Shaping a nanobody against a glutaredoxin-like protein

The surface covered by this nanobody was a stretch of beta strands, bordered by loops and helical residues, on a glutaredoxin-like protein from Heteroscleromorpha. It offered hydrophobic side chains, charged groups and exposed backbone.

Target sequence: MAARFLSSFSRQLPVLTFFTKQGGCSLCEEARTILDKYKDQFVYEEVCIDTSEGAKWYEAYKHDIPVLHINGRYLMKHRINEDKLLEALSSK

Starting nanobody sequence: QVQLQESGGGLVQAGGSLRLSCAVSGIDVRDYYMYWYRQAPGKQRELVAIIGLTGVTNYADSAKGRFTISRDNTKNTVYLQMDNLKPEDTAVYYCNALENDLDYWGQGTQVTVSS

Here is the predicted structure of the unmutated complex.
């Protein structure tokens, strides 16, 4: 009952796109652990660049993974800077 | 060359519905974040809806629950279904494609909602 009223505190969540690859990416796993701490602050999507669905980003990002976009714009790569992430999540 | 062409705007009574289309050529809509923005006279352009690379969607608060962004990859077209329209929705609506700082805009389509 009261919980649904708290959900009406509307706040537009940004779309966070996480570019990763399958297998053998310890930086990607580190990044996922950090992102999970803030999972209620964004809409998550994941693009694996070594799959058919993600292949078009392979040449651009193969040396940069993991790569993070917020609302379609590049934010950071490799390791997550949590201060930068929180700043991006708090601005719309 | 990349072109985004919006259509489907017009005059509609409050409470009515419109479906906007953005026909895209020169790029594949699957490779781009696709947006709808709108701009009312004298106001700043504001985000209405986004559809991400994997098809996840999000909406501005003013649109949530009334508007639905979608895309048809076979037609290379993005849509904005607008239901329960209000006079405050009167604006020029723009389609936008963004990837890796490549930023393409349509010319816009006018939506006018009369009370």

Every structure and outcome described here came from computation, and no affinity was measured. Residues are numbered sequentially along each chain, without an antibody numbering scheme.

In the starting model, the binder's first complementarity-determining region (CDR1) reached target Thr17, Lys56, His69 and the loop at Asn71 and Gly72. CDR2 lay across the target strands carrying Val15, Phe19, Val43 and Glu45, while CDR3 met target Trp57, Gly72 and Arg73. Each candidate carried one replacement in the parent sequence, meaning the best binder up to that point.

1. Asparagine in place of Thr54, in CDR2, ranked far worse than the parent sequence. The threonine had rested against target Glu45 and hydrogen-bonded to it through both backbone and side chain. The candidate could not be placed reliably on the target, so its contacts were unknown, but a polar side chain alone was apparently not enough.

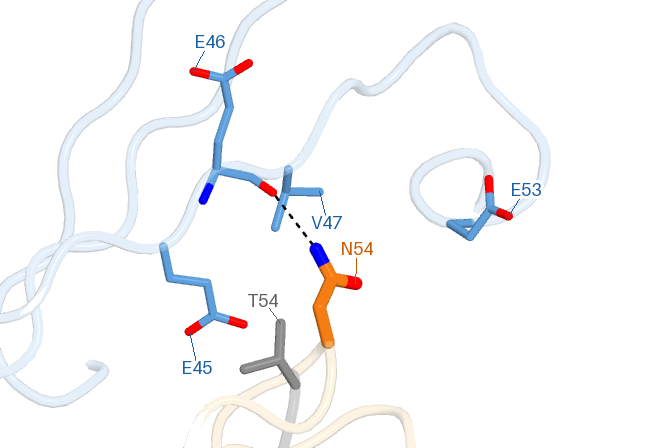
Asparagine (orange) in place of binder Thr54 (gray), with target residues including Glu45 and Val47 in blue. Only one of the repeated predictions is pictured each time, with dashes for its possible hydrogen bonds; the text goes by what most predictions agree on, which may be fewer bonds.

2. Tryptophan in place of Leu53, also in CDR2, was predicted to destabilize the complex. Leucine had sat against target Phe19 and Trp57, with its backbone bonded to target Glu45. No dependable binding arrangement emerged for the candidate. The indole ring may have been too large for the space beside those aromatic residues.

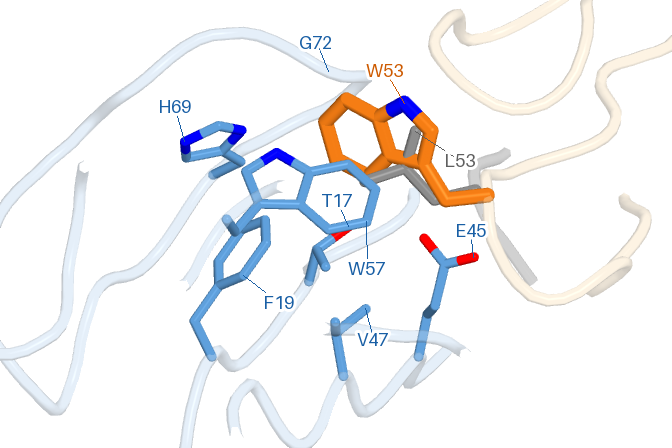
Tryptophan in place of binder Leu53, with target Phe19, Glu45 and Trp57.

3. With aspartate in place of Leu98, in CDR3, the candidate ranked much worse. Leucine had covered target Gly72 and Arg73. An acid near arginine might seem attractive, but the model gave no trustworthy pose, suggesting that nonpolar cover suited this spot better than a charge that is costly to remove from water.

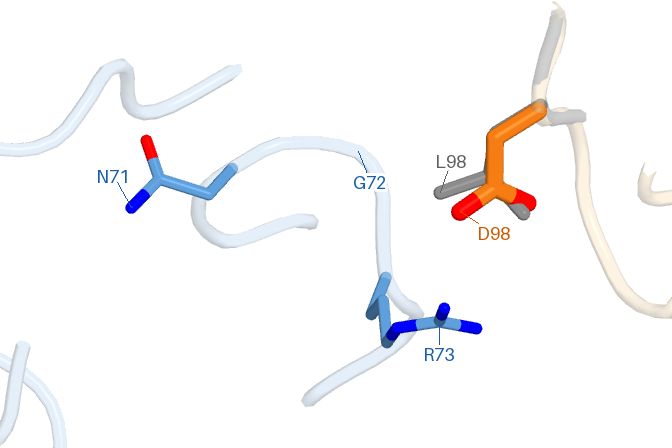
Aspartate in place of binder Leu98, overlaid on the parent's pose, with target Asn71, Gly72 and Arg73.

4. Glycine in place of Thr54 was predicted to destabilize the complex greatly. Glycine has no side chain to reproduce threonine's packing and hydroxyl bond with target Glu45, and it makes a loop more flexible. Its placement was uncertain, but together with the asparagine result it suggested a specific fit for threonine. The starting sequence remained the parent.

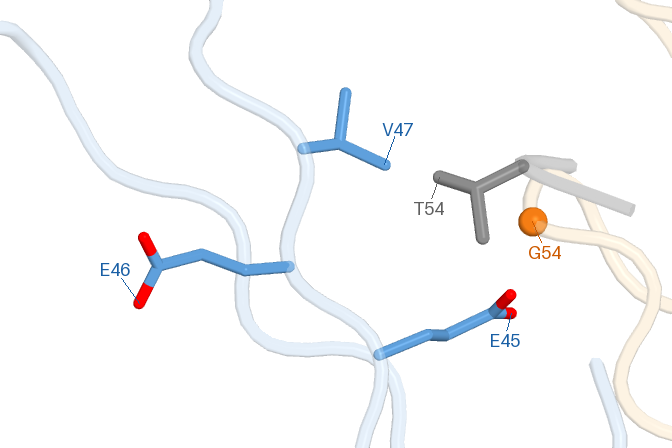
Glycine in place of binder Thr54, with target Glu45, Glu46 and Val47.

5. Glutamate in place of Asn58, in CDR2, ranked far better and was carried forward. Asparagine had touched target Val43 and hydrogen-bonded to the backbone of target Leu13. Glutamate preserved these contacts and also lay against target Gln12 and Leu13, while binder Asp31 lost its salt bridge to target Lys56. The longer side chain covered more of the target loop, although that did not establish the cause of so large a gain.

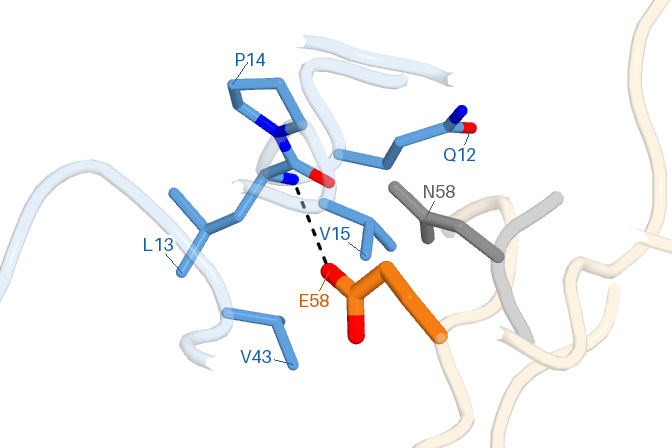
Glutamate in place of binder Asn58, with target Gln12, Leu13 and Val43.

6. Phenylalanine in place of Asp31, in CDR1, was predicted to stabilize the complex and joined the parent sequence. By then, aspartate merely leaned on target Lys56. Phenylalanine reached both Lys56 and the neighbouring Trp57 in the target helix. An aromatic ring plausibly suited the surface formed by lysine's hydrocarbon stem and the indole.

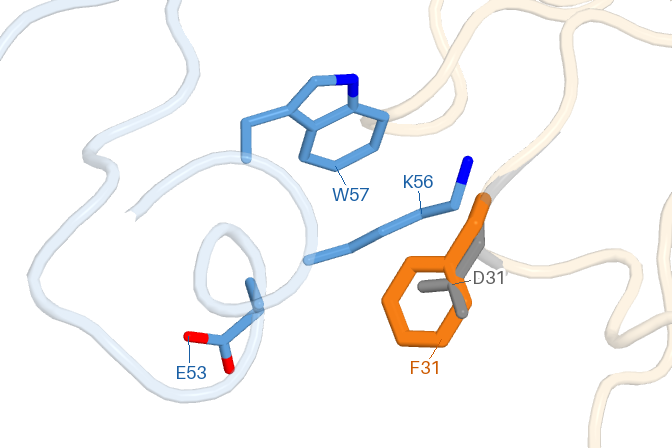
Phenylalanine in place of binder Asp31, with target Glu53, Lys56 and Trp57.

7. The candidate with histidine in place of Leu53 ranked far worse. Histidine kept the contact with target Trp57 and the backbone bond to Glu45, but packed against target Thr17 and Glu45 instead of Phe19 and Val47. Elsewhere, binder Tyr33 traded its bond to target His69 for contacts with Val15 and Asn71, and CDR3 lost contacts. As with tryptophan, a ring seemed a poor substitute for leucine in this hydrophobic patch.

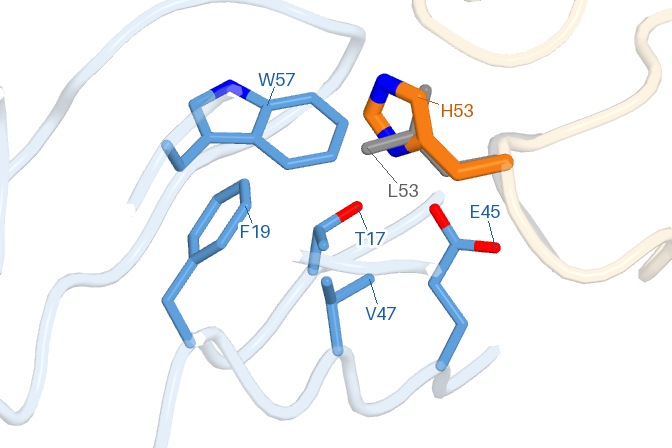
Histidine in place of binder Leu53, with target Thr17, Phe19, Glu45, Val47 and Trp57.

8. Glycine in place of Asn100, in CDR3, was predicted to destabilize the complex severely. In the parent, asparagine's side chain hydrogen-bonded to target Tyr61 and the backbone of Tyr74, while its own backbone bonded to target Gly72 and Arg73. Only the bond to Arg73 survived. The side chain probably both engaged the target and helped hold the loop in shape.

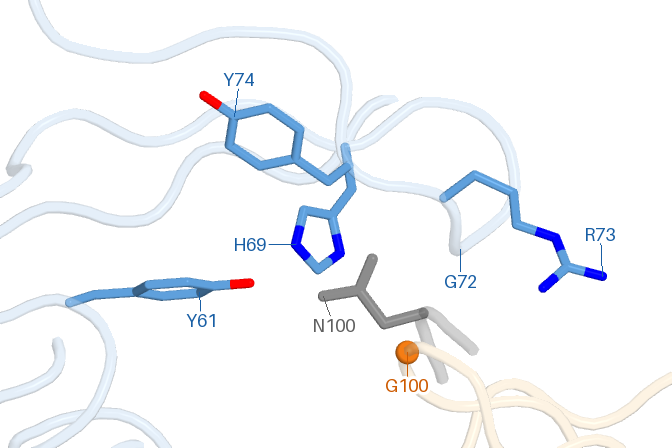
Glycine in place of binder Asn100, with target Tyr61, Gly72, Arg73 and Tyr74.

9. Leucine in place of Ile50, in CDR2, ranked worse. Both isomers touched target Val15, but the candidate lacked the bond between binder Asn100 and target Tyr61. The local contacts did not explain the result, though moving the side chain's branch away from the backbone may have altered how the binder sat.

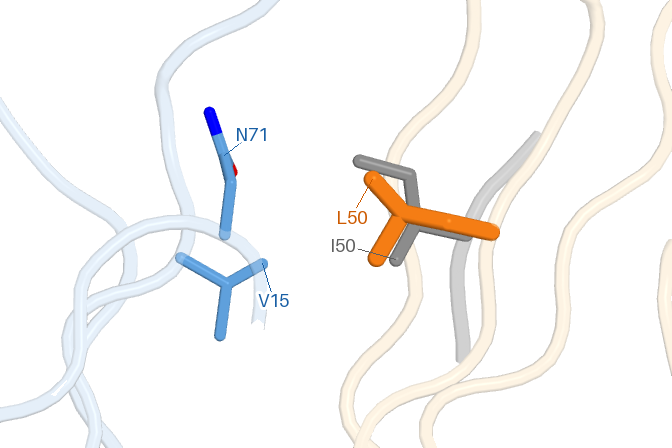
Leucine in place of binder Ile50, with target Val15 and Asn71.

10. Proline in place of Asp103, in CDR3, ranked much worse. Aspartate had formed a salt bridge with target Arg73, whereas proline made no lasting contact, and binder Asp101 took over the pairing. Binder Glu99 stopped packing against target Trp57, and binder Asn100 lost its bonds to target Tyr61 and Arg73. These wider changes suggested that proline's constrained backbone had distorted the loop.

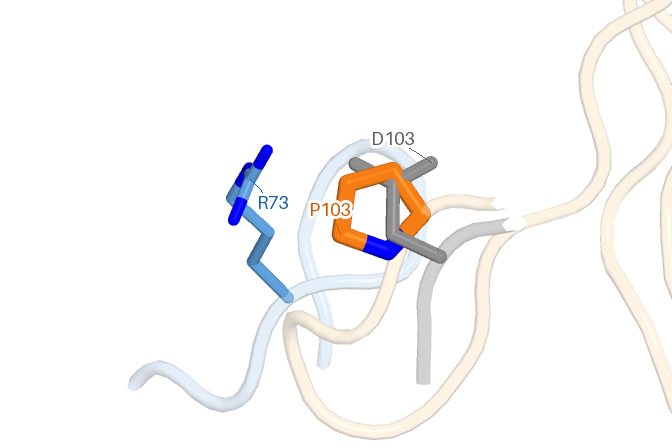
Proline in place of binder Asp103, with target Arg73.

11. Valine in place of Ile50 was predicted to stabilize the complex, and this candidate became the parent sequence. Valine met target Val15 just as isoleucine had, so the contacts offered no clear explanation. Given the leucine result, the position may have preferred a compact side chain branched next to the backbone.

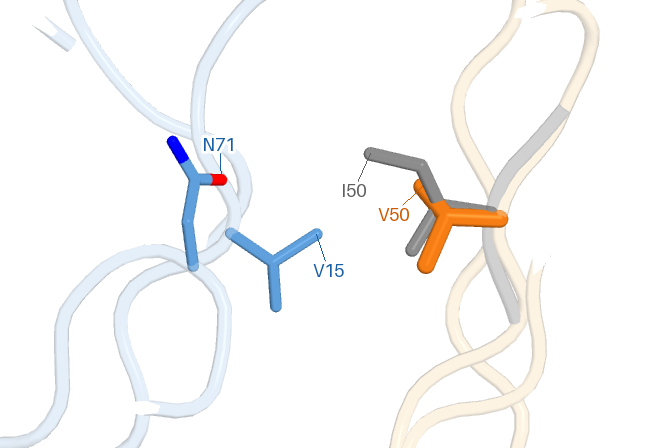
Valine in place of binder Ile50, with target Val15 and Asn71.

12. With glutamine in place of Glu58, the candidate ranked worse. The amide retained the contacts with target Gln12 and Leu13, including the hydrogen bond, but no longer reached target Val43. Binder Val50 also came away from target Val15. A side chain of nearly the same size thus appeared to disturb the neighbouring hydrophobic packing.

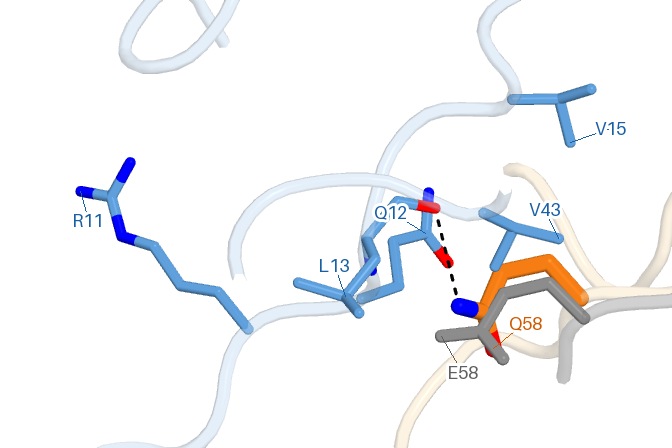
Glutamine in place of binder Glu58, with target Gln12, Leu13, Val15 and Val43.

13. Arginine in place of Asn100 was predicted to destabilize the complex greatly. It kept the backbone bonds to target Gly72 and Arg73 and added packing against His69, but lost the bond to the backbone of target Tyr74. Binder Val50 lost touch with target Val15 as well. Neither glycine nor arginine had bonded to Tyr74, which pointed to a particular role for the short amide.

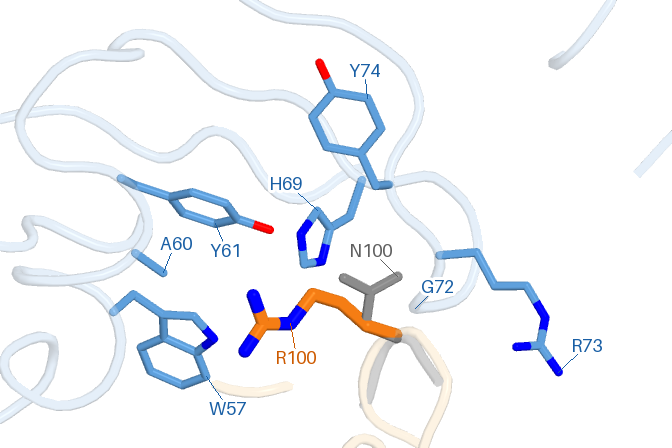
Arginine in place of binder Asn100, with target His69, Gly72, Arg73 and Tyr74.

14. Isoleucine in place of Asp103 left the ranking essentially unchanged, and the parent was retained. The salt bridge to target Arg73 gave way to a glancing contact. That charge pair therefore seemed dispensable, which supported the idea that proline's penalty had come from its effect on the backbone.

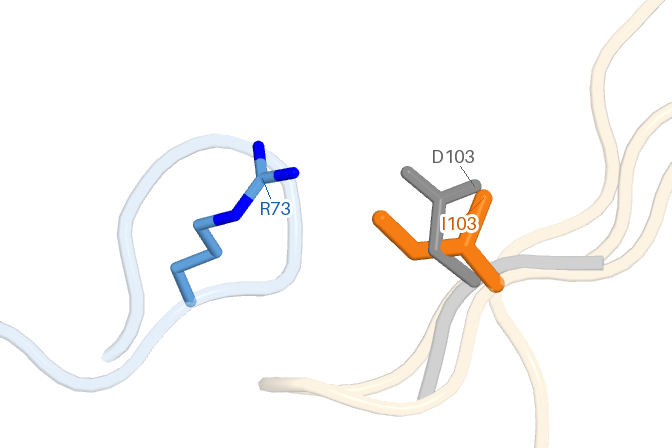
Isoleucine in place of binder Asp103, with target Arg73.

15. Isoleucine in place of Glu99, in CDR3, ranked far worse. Glutamate had lain against target Trp57 and hydrogen-bonded to it, while isoleucine found no consistent partner. Binder Tyr33 lost its packing on target Thr17 and its bond to His69, gaining contacts with Val15, Glu45 and Asn71, and binder Val50 left target Val15. An acceptor for the indole NH may have helped to position the whole binder.

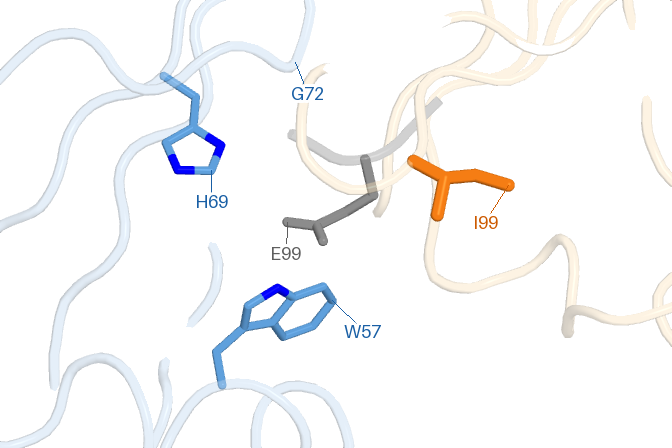
Isoleucine in place of binder Glu99, with target Trp57, His69 and Gly72.

16. Isoleucine in place of Glu58 was predicted to destabilize the complex. It touched target Gln12, Val15 and Val43 but gave up glutamate's packing and hydrogen bond at Leu13. Binder Val50 no longer packed against target Val15, nor binder Tyr33 against target Thr17. The branched side chain may have gained its hydrophobic contact at its neighbours' expense.

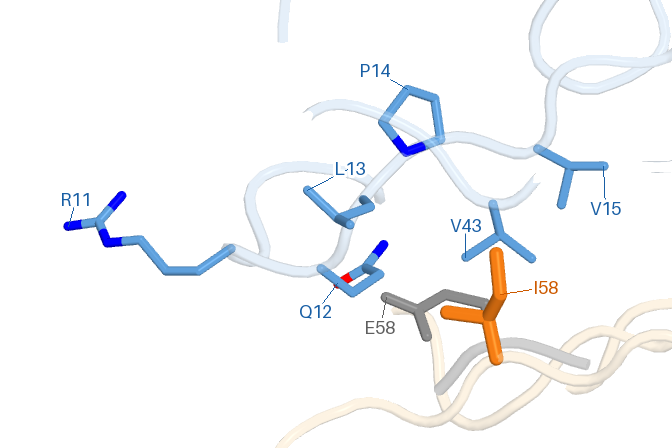
Isoleucine in place of binder Glu58, with target Gln12, Leu13, Val15 and Val43.

17. The candidate with asparagine in place of Tyr59, in CDR2, ranked about level with the parent and was not adopted. Either residue only grazed target Gln12, consistent with a position at the rim of the interface. Binder Tyr35 lost its hydrogen bond to the backbone of target Asn71 at no evident cost.

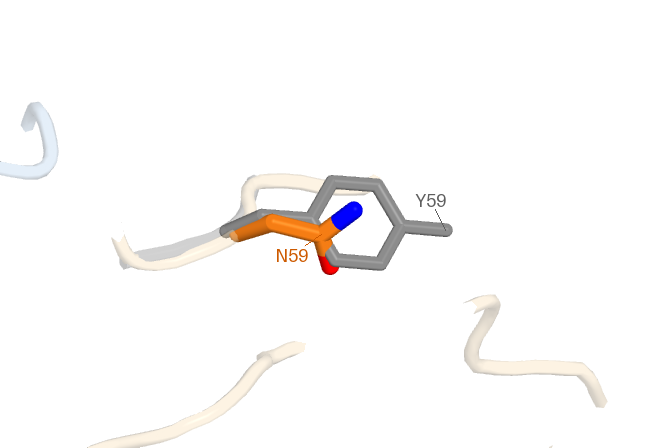
Asparagine in place of binder Tyr59, with no target residue near enough to be drawn.

18. Alanine in place of Glu58 made no appreciable difference to the ranking, so glutamate stayed. Alanine only brushed target Gln12, Leu13, Val15 and Val43 and made no hydrogen bond, so glutamate's contacts could not by themselves explain its advantage over asparagine. Unlike glutamine and isoleucine, alanine left binder Val50 against target Val15. Avoiding interference may have mattered more here than adding contacts.

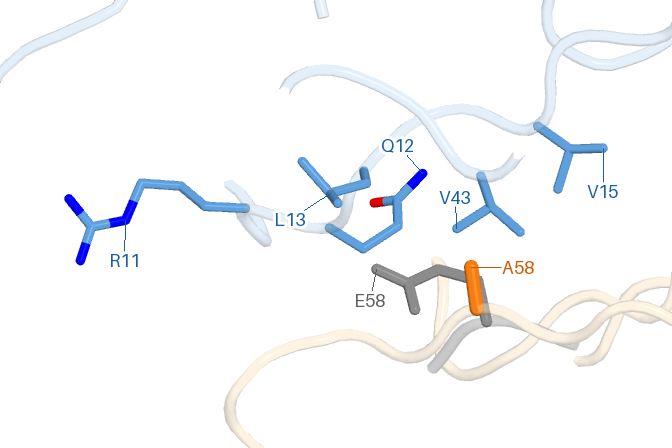
Alanine in place of binder Glu58, with target Gln12, Leu13, Val15 and Val43.

19. Serine in place of Tyr35, in CDR1, ranked worse. Tyrosine had hydrogen-bonded to the backbone of target Asn71, whereas the much shorter serine made no persistent contact. Binder Tyr33 lost its packing on target Thr17 and its bond to His69, and binder Val50 separated from target Val15. Since candidate 17 had shed the Asn71 bond without penalty, the ring's support of neighbouring residues was probably the greater loss.

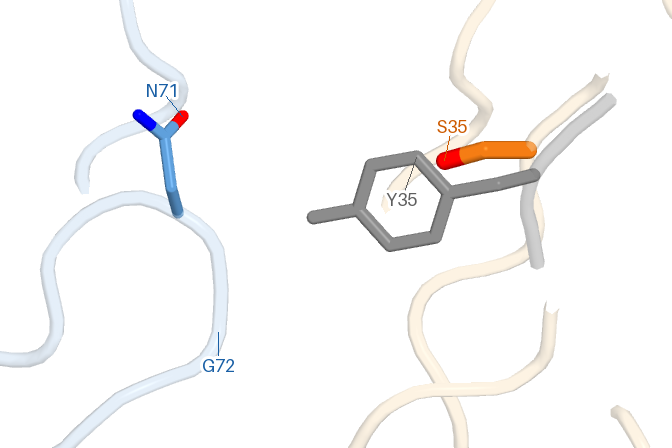
Serine in place of binder Tyr35, with target Asn71 and Gly72.

The best design overall was candidate 11, which combined phenylalanine in place of Asp31, valine in place of Ile50 and glutamate in place of Asn58. It ranked far better than the starting nanobody, and its interface was predicted with confidence.

Final sequence: QVQLQESGGGLVQAGGSLRLSCAVSGIDVRFYYMYWYRQAPGKQRELVAVIGLTGVTEYADSAKGRFTISRDNTKNTVYLQMDNLKPEDTAVYYCNALENDLDYWGQGTQVTVSS

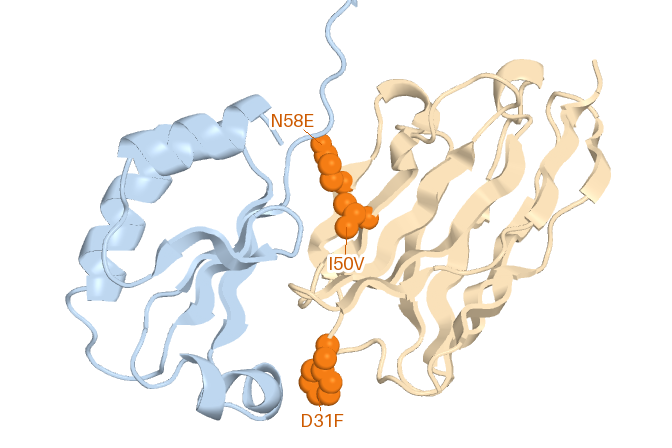
The whole final complex, with the target in pale blue, the binder in pale orange and the side chains of binder Phe31, Val50 and Glu58 as orange spheres.

Against this target, the predictions favored closely fitted hydrophobic side chains: an aromatic ring at binder position 31 against target Lys56 and Trp57, a compact valine at 50 against target Val15, leucine at 53 among target Phe19, Val47 and Trp57, and leucine at 98 over target Gly72 and Arg73. They also favored specific polar partners, namely binder Thr54 for target Glu45, binder Glu99 for target Trp57, and binder Asn100 for the target segment from Gly72 to Tyr74. Binder Tyr35 was preferred to a small serine, and binder Tyr33 engaged target Thr17 and His69, although it was never replaced.

The predictions allowed more freedom at other binder positions, accepting glutamate or alanine at 58, tyrosine or asparagine at 59, and aspartate or isoleucine at 103. They argued against leucine at 50, rings at 53, asparagine or glycine at 54, amides or isoleucine at 58, aspartate at 98, isoleucine at 99, glycine or arginine at 100, and proline at 103. More generally, they favored side chains that fitted their own site while leaving the surrounding packing intact.